Side-chain edits to an antibody Fv against a Photorhabdus RelE/StbE family toxin

Target sequence: MLIFVYQSRFKRDAKKYVNNKKAQEIIMKTLALLQTGQPLPPKYKEHRLNGNYIGYLECHGAPDLLLIYRRTDTELILYRVGSHADLFG

Starting Fv: VH: QVQLVQSGAEVKKPGASVKVSCKASGYTFTNNFMNWMRQAPGQGLEWMGWININTGKPTYADKFQGRVTFTLDTSISTAYMELSRLRSDDTAVYYCARLEADDGEINIEYWGQGTLVTVSS VL: DVVMTQSPLSLPVTLGQPASISCRSSQSLDEFGEFIFLHWYLQKPGQSPQLLIYLIYLRASGVPDRFSGSGSGTDFTLKISRVEAEDVGVYYCMQGSQAPPTFGQGTKLEIK

Predicted structure:
């Protein structure tokens, strides 16, 4: 299983959801899937990002709940979590 | 369907080495981790480490560092665990296992049937 | 390493009665906010371990709803609302939040 590496921005983003049990559960399930190192199911729409996030991956835990990350051989490096507006607005 | 089939039971003398195989079927033998655990008679589970199937890079629990080696033969979808300088307290059932995710949930985990290694003089 | 401590280690239960198993971690599993990767396994006699509960409270595929999990921080609980004969075995908690993954020492559930 990949080792989680939480970036400071990810921690700040995640605080937005501390009182949102449904979003918390979605994030946790998505992280657990990413931790396996297996390809995500198609519904997560994992893809590479451009612009300010070149070299990063994005997936959809829900239609407007996104994670931005990278994977190494041993680590899952978590950069951002939030809505489209929060991350790209 | 995923299956993990391990090699048969072994009896070893103290100081010897043992190599346990774990053959996988029913999935792509890439982009995953193979875990190794053991369970001494009457004892609980103990994590020994894992190997990244895609890169072949192992990670060992501190207790086993220097005595255990994880390897792969991807051509036959097989992982190996070798434990050297065996002692009587290495007598255990050794398991390979991998976690499977389905439709956004981790709800299935596959374990090998276990391999009993007995170390006796 | 994170040490996982279970109690009780032996749990004799009458059929049809509830059971509760506690698991405590040596350090908080939510150090990075709210994301705790804590799981429960059952090893039935003569079998390999099987996943019961993942992410504290989510039931694995095929696990009956009489099994439930809860907890936060350092304290986690597995509950069985009505024990059945097929529930006999050894229960383990396991944390996957911090490397290396570590197991509790096990709780042996037996029918009285």
């Amino acid at each position: 299983m990949l080792i989680f590496v939480y970036q400071s921005r990810f921690k700040r983003d995640a605080k937005k959801y501390v009182n949102n049990k449904k979003a918390q559960e979605i994030i946790m399930k998505t992280l657990a899937l990413l931790q396996t190192g297996q390809p995500l199911p198609p519904k997560y729409k994992e893809h590479r990002l451009n612009g300010n996030y070149i070299g990063y991956l994005e997936c959809h835990g829900a239609p407007d709940l996104l994670l931005i990350y990278r994977r190494t051989d041993t680590e899952l490096i978590l950069y951002r979590v939030g809505s489209h507006a929060d991350l790209f607005g | 369907q995923v299956q993990l089939v391990q090699s048969g039971a072994e009896v070893k003398k103290p100081g010897a080495s043992v190599k346990v195989s774990c053959k996988a079927s029913g999935y792509t033998f890439t982009n995953n981790f193979m875990n190794w655990m053991r369970q001494a008679p009457g004892q609980g589970l103990e994590w020994m480490g894992w190997i990244n199937i895609n890169t072949g890079k192992p990670t060992y629990a501190d207790k086993f560092q220097g005595r255990v080696t994880f390897t792969l033969d991807t051509s036959i979808s097989t992982a190996y665990m070798e434990l050297s300088r065996l002692r009587s307290d290495d007598t255990a059932v050794y398991y390979c296992a991998r976690l499977e995710a389905d439709d956004g949930e981790i709800n299935i985990e596959y374990w090998g049937q276990g391999t009993l290694v007995t170390v006796s003089s | 390493d994170v040490v996982m401590t279970q109690s009780p280690l032996s749990l004799p239960v009458t059929l049809g009665q509830p059971a509760s198993i506690s698991c405590r971690s040596s350090q908080s599993l939510d150090e990075f906010g709210e994301f705790i990767f804590l799981h429960w396994y059952l090893q039935k006699p003569g079998q390999s371990p099987q996943l019961l509960i993942y992410l504290i409270y989510l039931r694995a595929s095929g696990v009956p709803d009489r099994f439930s999990g809860s907890g936060s921080g350092t304290d986690f609980t597995l509950k069985i609302s009505r024990v059945e004969a097929e529930d006999v075995g050894v229960y383990y908690c396991m944390q996957g939040s911090q490397a290396p993954p570590t197991f509790g020492q096990g709780t042996k559930l037996e029918i009285k």

The target was the mRNA interferase of a type II toxin-antitoxin system. In the starting model, the light chain covered its F4 strand and the helix bearing M28, L31 and A32. The heavy chain met that helix's end, the following Q38 loop, the N terminus and the D73 loop.

Numbering is sequential along each chain, and residues without a chain label belong to the target. All structures and binding effects were model predictions and may differ from what experiments would show.

1. Heavy-chain N31A+F33Y was predicted to bind far more tightly than the start and became the working design. Heavy-chain Y33 traded the phenylalanine's packing on M1, L2 and T36 for contact with G37 and a hydrogen bond to the D73 backbone, plausibly through its added hydroxyl. Heavy-chain A31 lost a backbone bond to Q38, but neighbouring heavy-chain N32 gained bonds to G37 and Q38. Neither edit was tested alone.

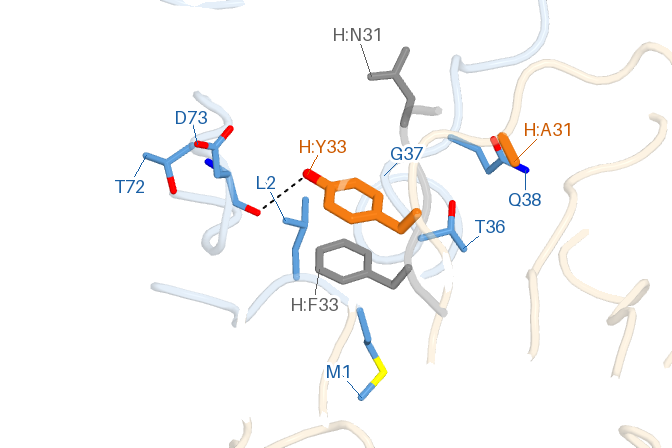
Heavy-chain N31A+F33Y near G37, Q38 and D73, with old side chains gray, new ones orange and target residues blue. In every panel, a dashed line is a polar contact in that particular model; the text counts only contacts that most of the models share.

2. The sequence containing heavy-chain A101N + light-chain F35V was predicted to bind far more loosely. No reliable pose emerged. Heavy-chain A101 had only grazed L33, whereas light-chain F35 had lain against F10, A14, I27, M28 and L31, a hydrophobic patch that valine may have been too small to cover.

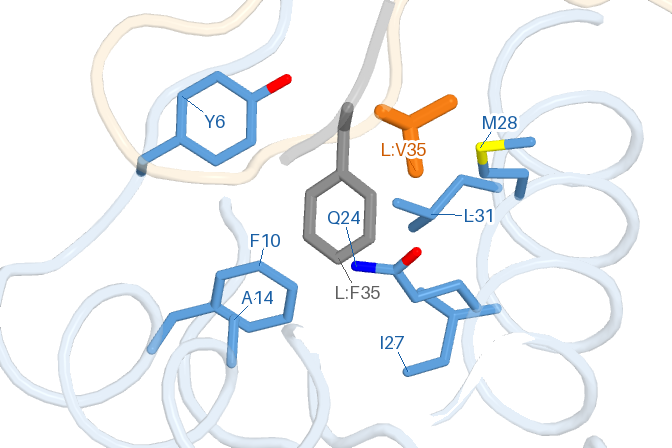
Light-chain F35V beside F10, I27, M28 and L31.

3. Prediction placed heavy-chain Y33H+E105Q below the working design. The shorter heavy-chain H33 lost the bond to the D73 backbone, and neutral heavy-chain Q105 gave up the salt bridge to K29. Either loss could have contributed.

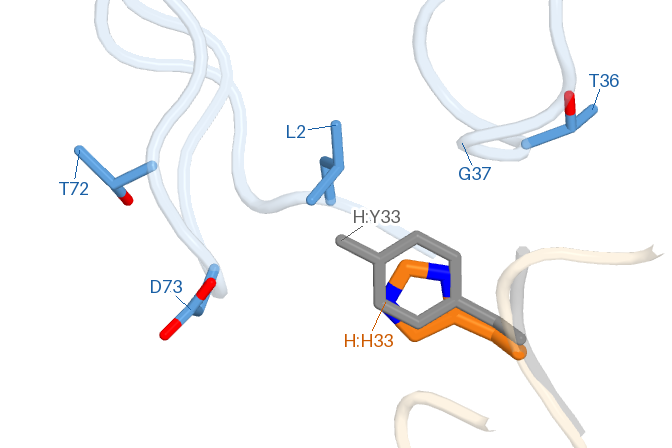
Heavy-chain Y33H near T36, G37 and D73.

4. For heavy-chain W50F + light-chain L58Q, the computed result was a large loss in binding. The smaller heavy-chain ring left M1 and L2 for T74, while light-chain Q58 kept none of the leucine's contact with E25 and K29. Reduced nonpolar packing was a likely cause.

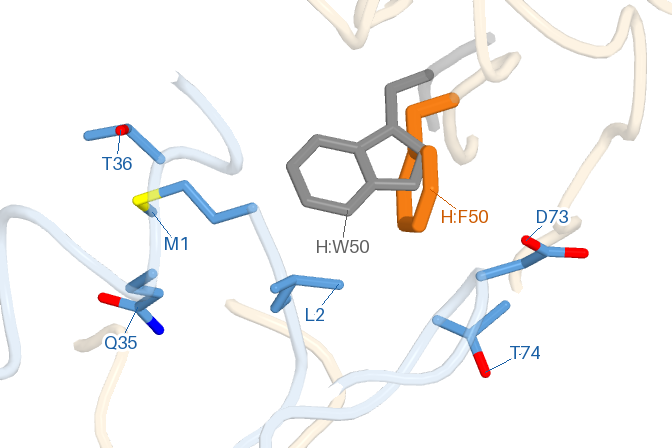
Heavy-chain W50F near M1, L2 and T74.

5. Heavy-chain N32Y + light-chain F37M was predicted to leave the Fv a poorer binder. Heavy-chain Y32 rested on Q38 without the former hydrogen bonds to G37 and Q38. Light-chain M37 still met F4, L31 and A32, so the lost bonds offered the more visible explanation, although the edits were not separated.

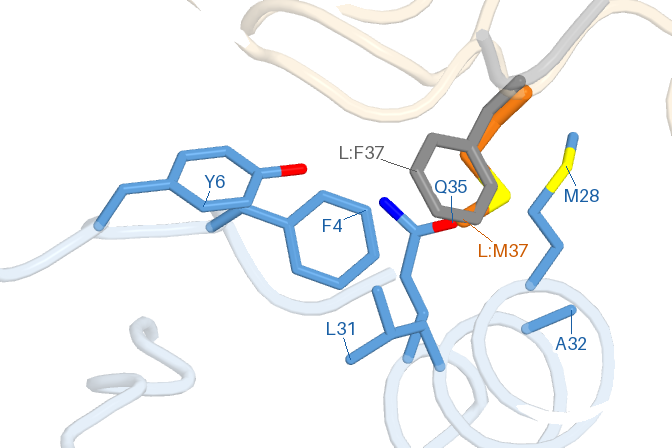
Light-chain F37M beside F4, L31 and A32.

6. With heavy-chain A31Y+N52K, the Fv was expected to bind more loosely. Both positions had made only marginal contact; now heavy-chain Y31 lay against P39 and heavy-chain K52 formed a salt bridge with D73. However, heavy-chain N32 lost its bonds to G37 and Q38, which may have outweighed those additions.

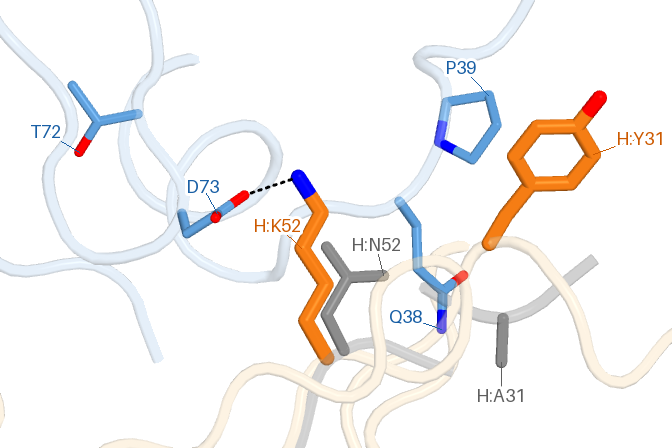
Heavy-chain A31Y+N52K near Q38, P39 and D73.

7. The sequence containing light-chain F35Y+P101G bound more loosely in the model. Light-chain Y35 hydrogen-bonded to Q24 but left F10, A14 and L31, suggesting that a hydroxyl suited this hydrophobic patch poorly. Light-chain G101, lacking the proline ring, scarcely reached M1.

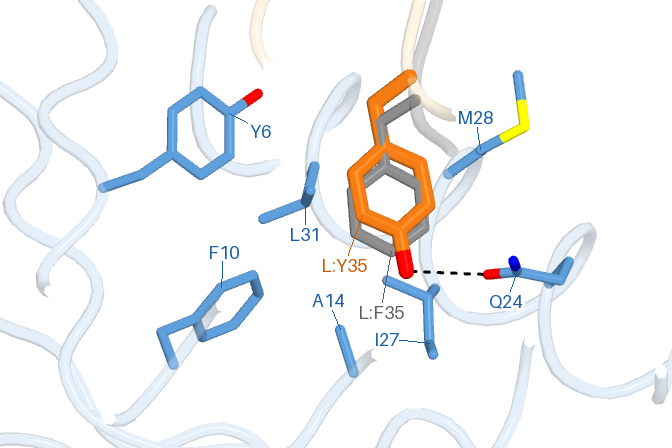
Light-chain F35Y beside F10, Q24, I27 and M28.

8. Modelling placed light-chain Y54H+G96D far below the working design. Light-chain Y54, a framework residue, had only brushed K29, while the backbone of light-chain G96 had bonded to Q35. A charged side chain may not have fitted in place of glycine, but no dependable structure was available to confirm this.

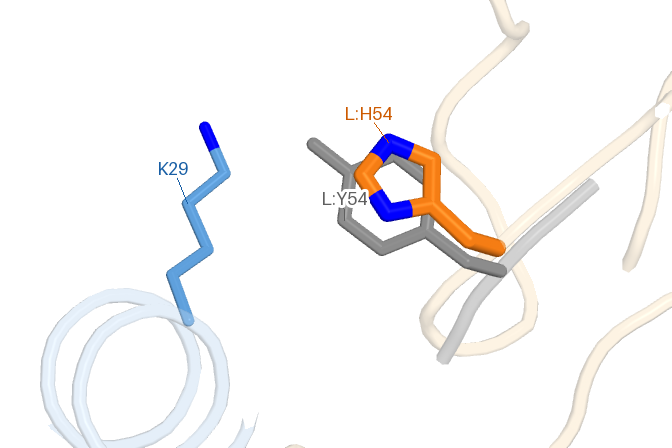
Light-chain Y54H near K29, with the variant laid onto the working design's pose.

9. For heavy-chain I106L + light-chain F37W, the result was a large predicted loss. Heavy-chain I106 had contacted A32, L33 and T36, and light-chain F37 had contacted F4, L31 and A32. Altered branching or a larger ring might have spoiled the fit around A32, though the variant could not be placed with confidence.

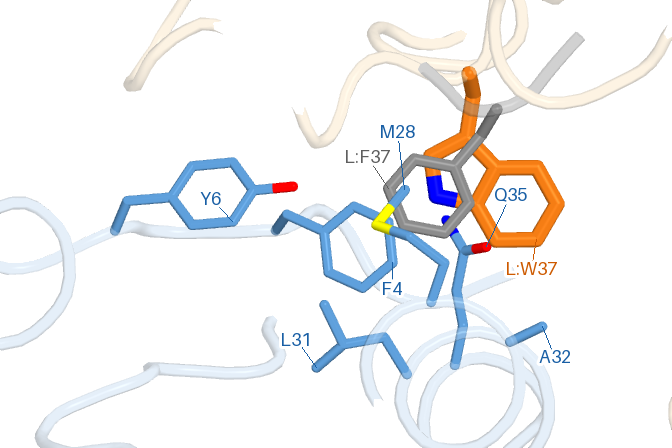
Light-chain F37W beside F4, L31 and A32.

10. Heavy-chain I106V + light-chain P101L was predicted to make a far poorer binder. Valine shortened a side chain that had lain along the target helix, and leucine replaced the rigid proline against M1. The pose was too uncertain for contacts to explain the result.

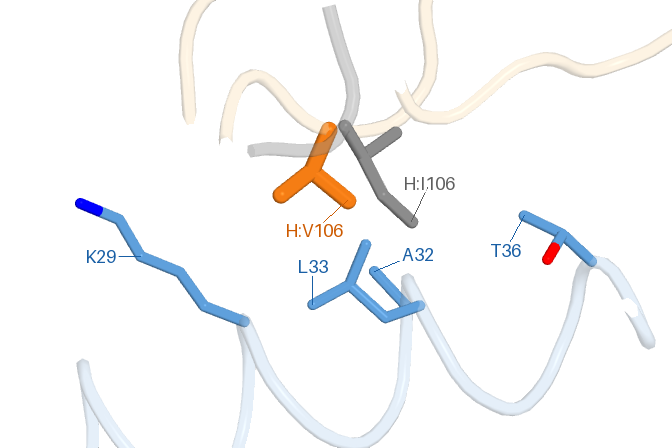
Heavy-chain I106V near A32, L33 and T36.

11. Heavy-chain T30V+A31V was predicted to bind about as tightly as the working design and was not retained. Heavy-chain V30 stayed peripheral, like the threonine, while heavy-chain V31 met Q38 more fully than alanine had. Heavy-chain T59 lost contact with T74. This edge of the interface apparently tolerated modest nonpolar side chains.

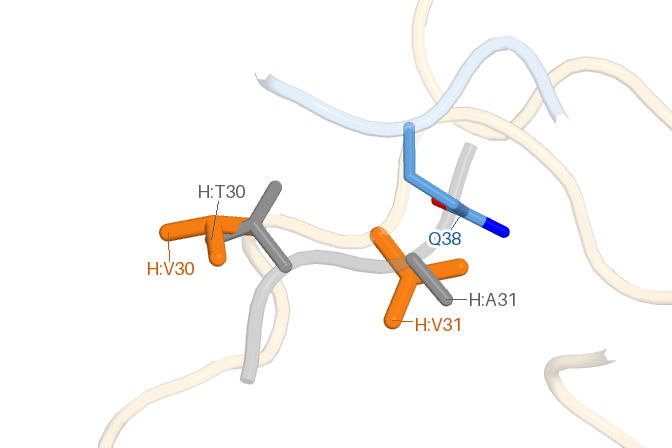
Heavy-chain T30V+A31V near Q38.

12. The sequence containing heavy-chain A31Y + light-chain I36L bound far more loosely in the model. Like the residues they replaced, the tyrosine only skimmed the Q38 loop and the leucine only grazed M28. As in step 6, heavy-chain N32 lost its bonds to G37 and Q38, suggesting that a bulky neighbour displaced it.

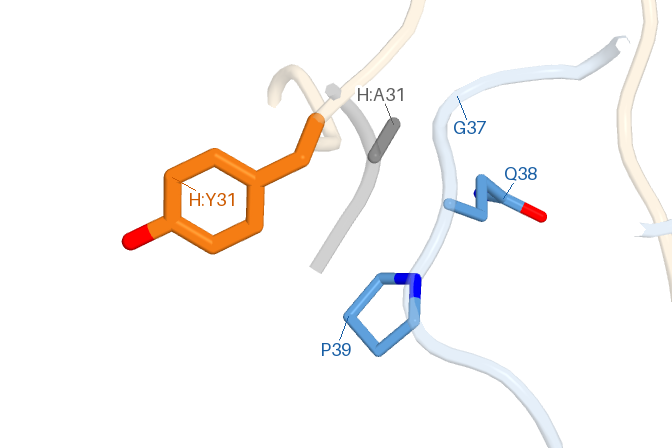
Heavy-chain A31Y beside G37, Q38 and P39.

13. Prediction placed heavy-chain N32F+A101M about level with the working design, which stayed unchanged. Heavy-chain F32 gave up the bond to G37 but spread across G37, Q38 and P39, keeping its backbone bond to Q38. Heavy-chain M101 reached A32, whereas alanine had merely brushed L33. Packing lost elsewhere on M1, L33 and T36 may have offset these additions.

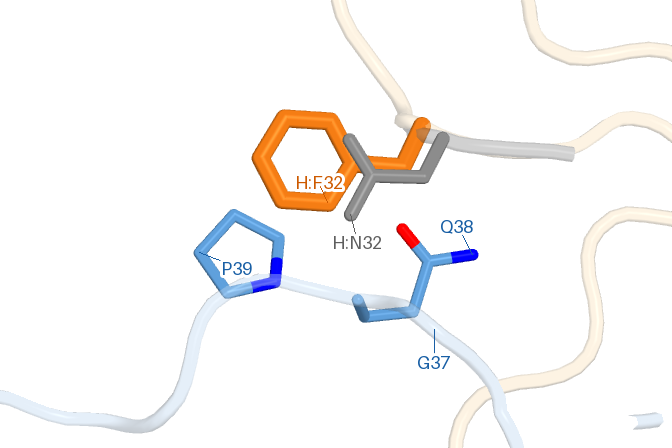
Heavy-chain N32F beside G37, Q38 and P39.

14. For heavy-chain N32M+L99F, the computed result was a gain in binding, and both edits entered the working design. Heavy-chain M32 exchanged the bond to G37 for broader packing over G37, Q38 and P39, preserving its backbone bond to Q38. Heavy-chain F99 kept the leucine's contact with T36 and backbone bond to Q38. A flexible methionine or a broad ring may have fitted more closely, but their contributions were not isolated.

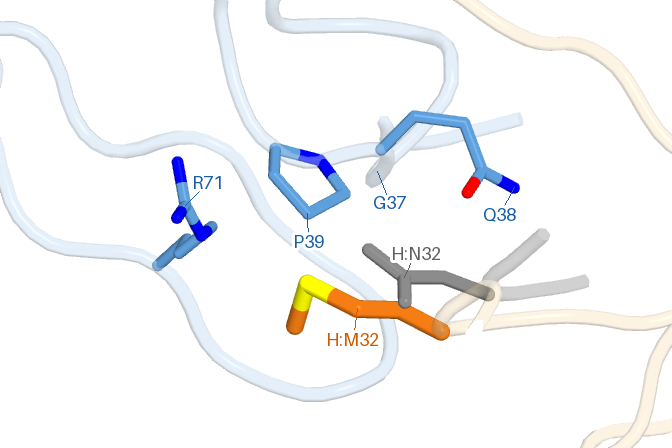
Heavy-chain N32M beside G37, Q38 and P39.

15. Against this working design, heavy-chain Y33R+T59N was predicted to leave a far poorer binder. Heavy-chain R33 gained contacts with L2 and Q38 but lost the tyrosine's hydrogen bond to D73, and heavy-chain N59 largely released T74. Heavy-chain W50 and heavy-chain N52 also lost their bonds to D73, pointing to disruption of a shared polar network.

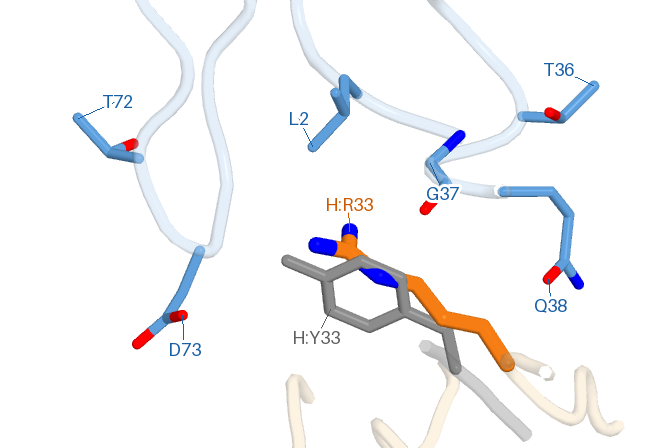
Heavy-chain Y33R near L2, G37, Q38 and D73.

The best design came from step 14 and carried heavy-chain N31A+N32M+F33Y+L99F. Its predicted binding was far better than that of the start, and its interface was modelled with moderate confidence.

Final Fv: VH: QVQLVQSGAEVKKPGASVKVSCKASGYTFTAMYMNWMRQAPGQGLEWMGWININTGKPTYADKFQGRVTFTLDTSISTAYMELSRLRSDDTAVYYCARFEADDGEINIEYWGQGTLVTVSS VL: DVVMTQSPLSLPVTLGQPASISCRSSQSLDEFGEFIFLHWYLQKPGQSPQLLIYLIYLRASGVPDRFSGSGSGTDFTLKISRVEAEDVGVYYCMQGSQAPPTFGQGTKLEIK

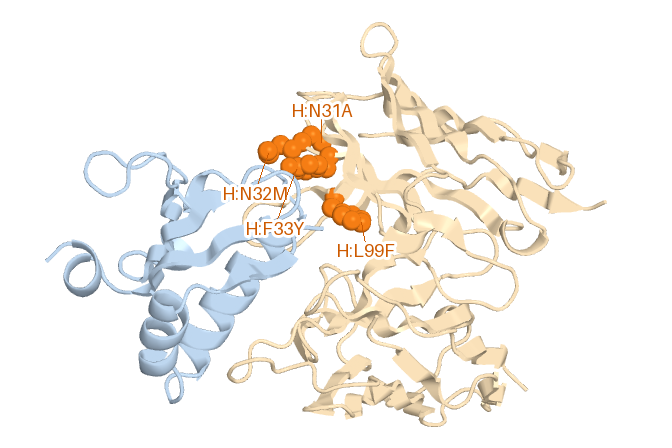
The final complex, with the target pale blue, the Fv pale orange and side chains differing from the start as orange spheres.

Overall, the predictions favoured hydrophobic coverage of the target's helices and N terminus, with hydrogen bonds to its loops. Because edits came in pairs, preferences at single positions remained inferences. In the light chain, the favoured residues were nonpolar F35, F37 and L58 against the helical face, P101 at the N terminus and compact G96 bonding through its backbone. In the heavy chain, they were Y33, W50 and N52 as hydrogen-bonding partners for the target's D73, and I106 along the helix. Nonpolar heavy-chain M32 and heavy-chain F99 covered T36 to P39 while their backbones bonded to Q38, with a small residue preferred at heavy-chain position 31.

The predictions disfavoured variants that put tyrosine at heavy-chain position 31, reshaped the light-chain phenylalanines at 35 and 37 or heavy-chain I106, or gave up the bond from heavy-chain position 32 to Q38 or from heavy-chain Y33 to D73, even when new contacts formed elsewhere.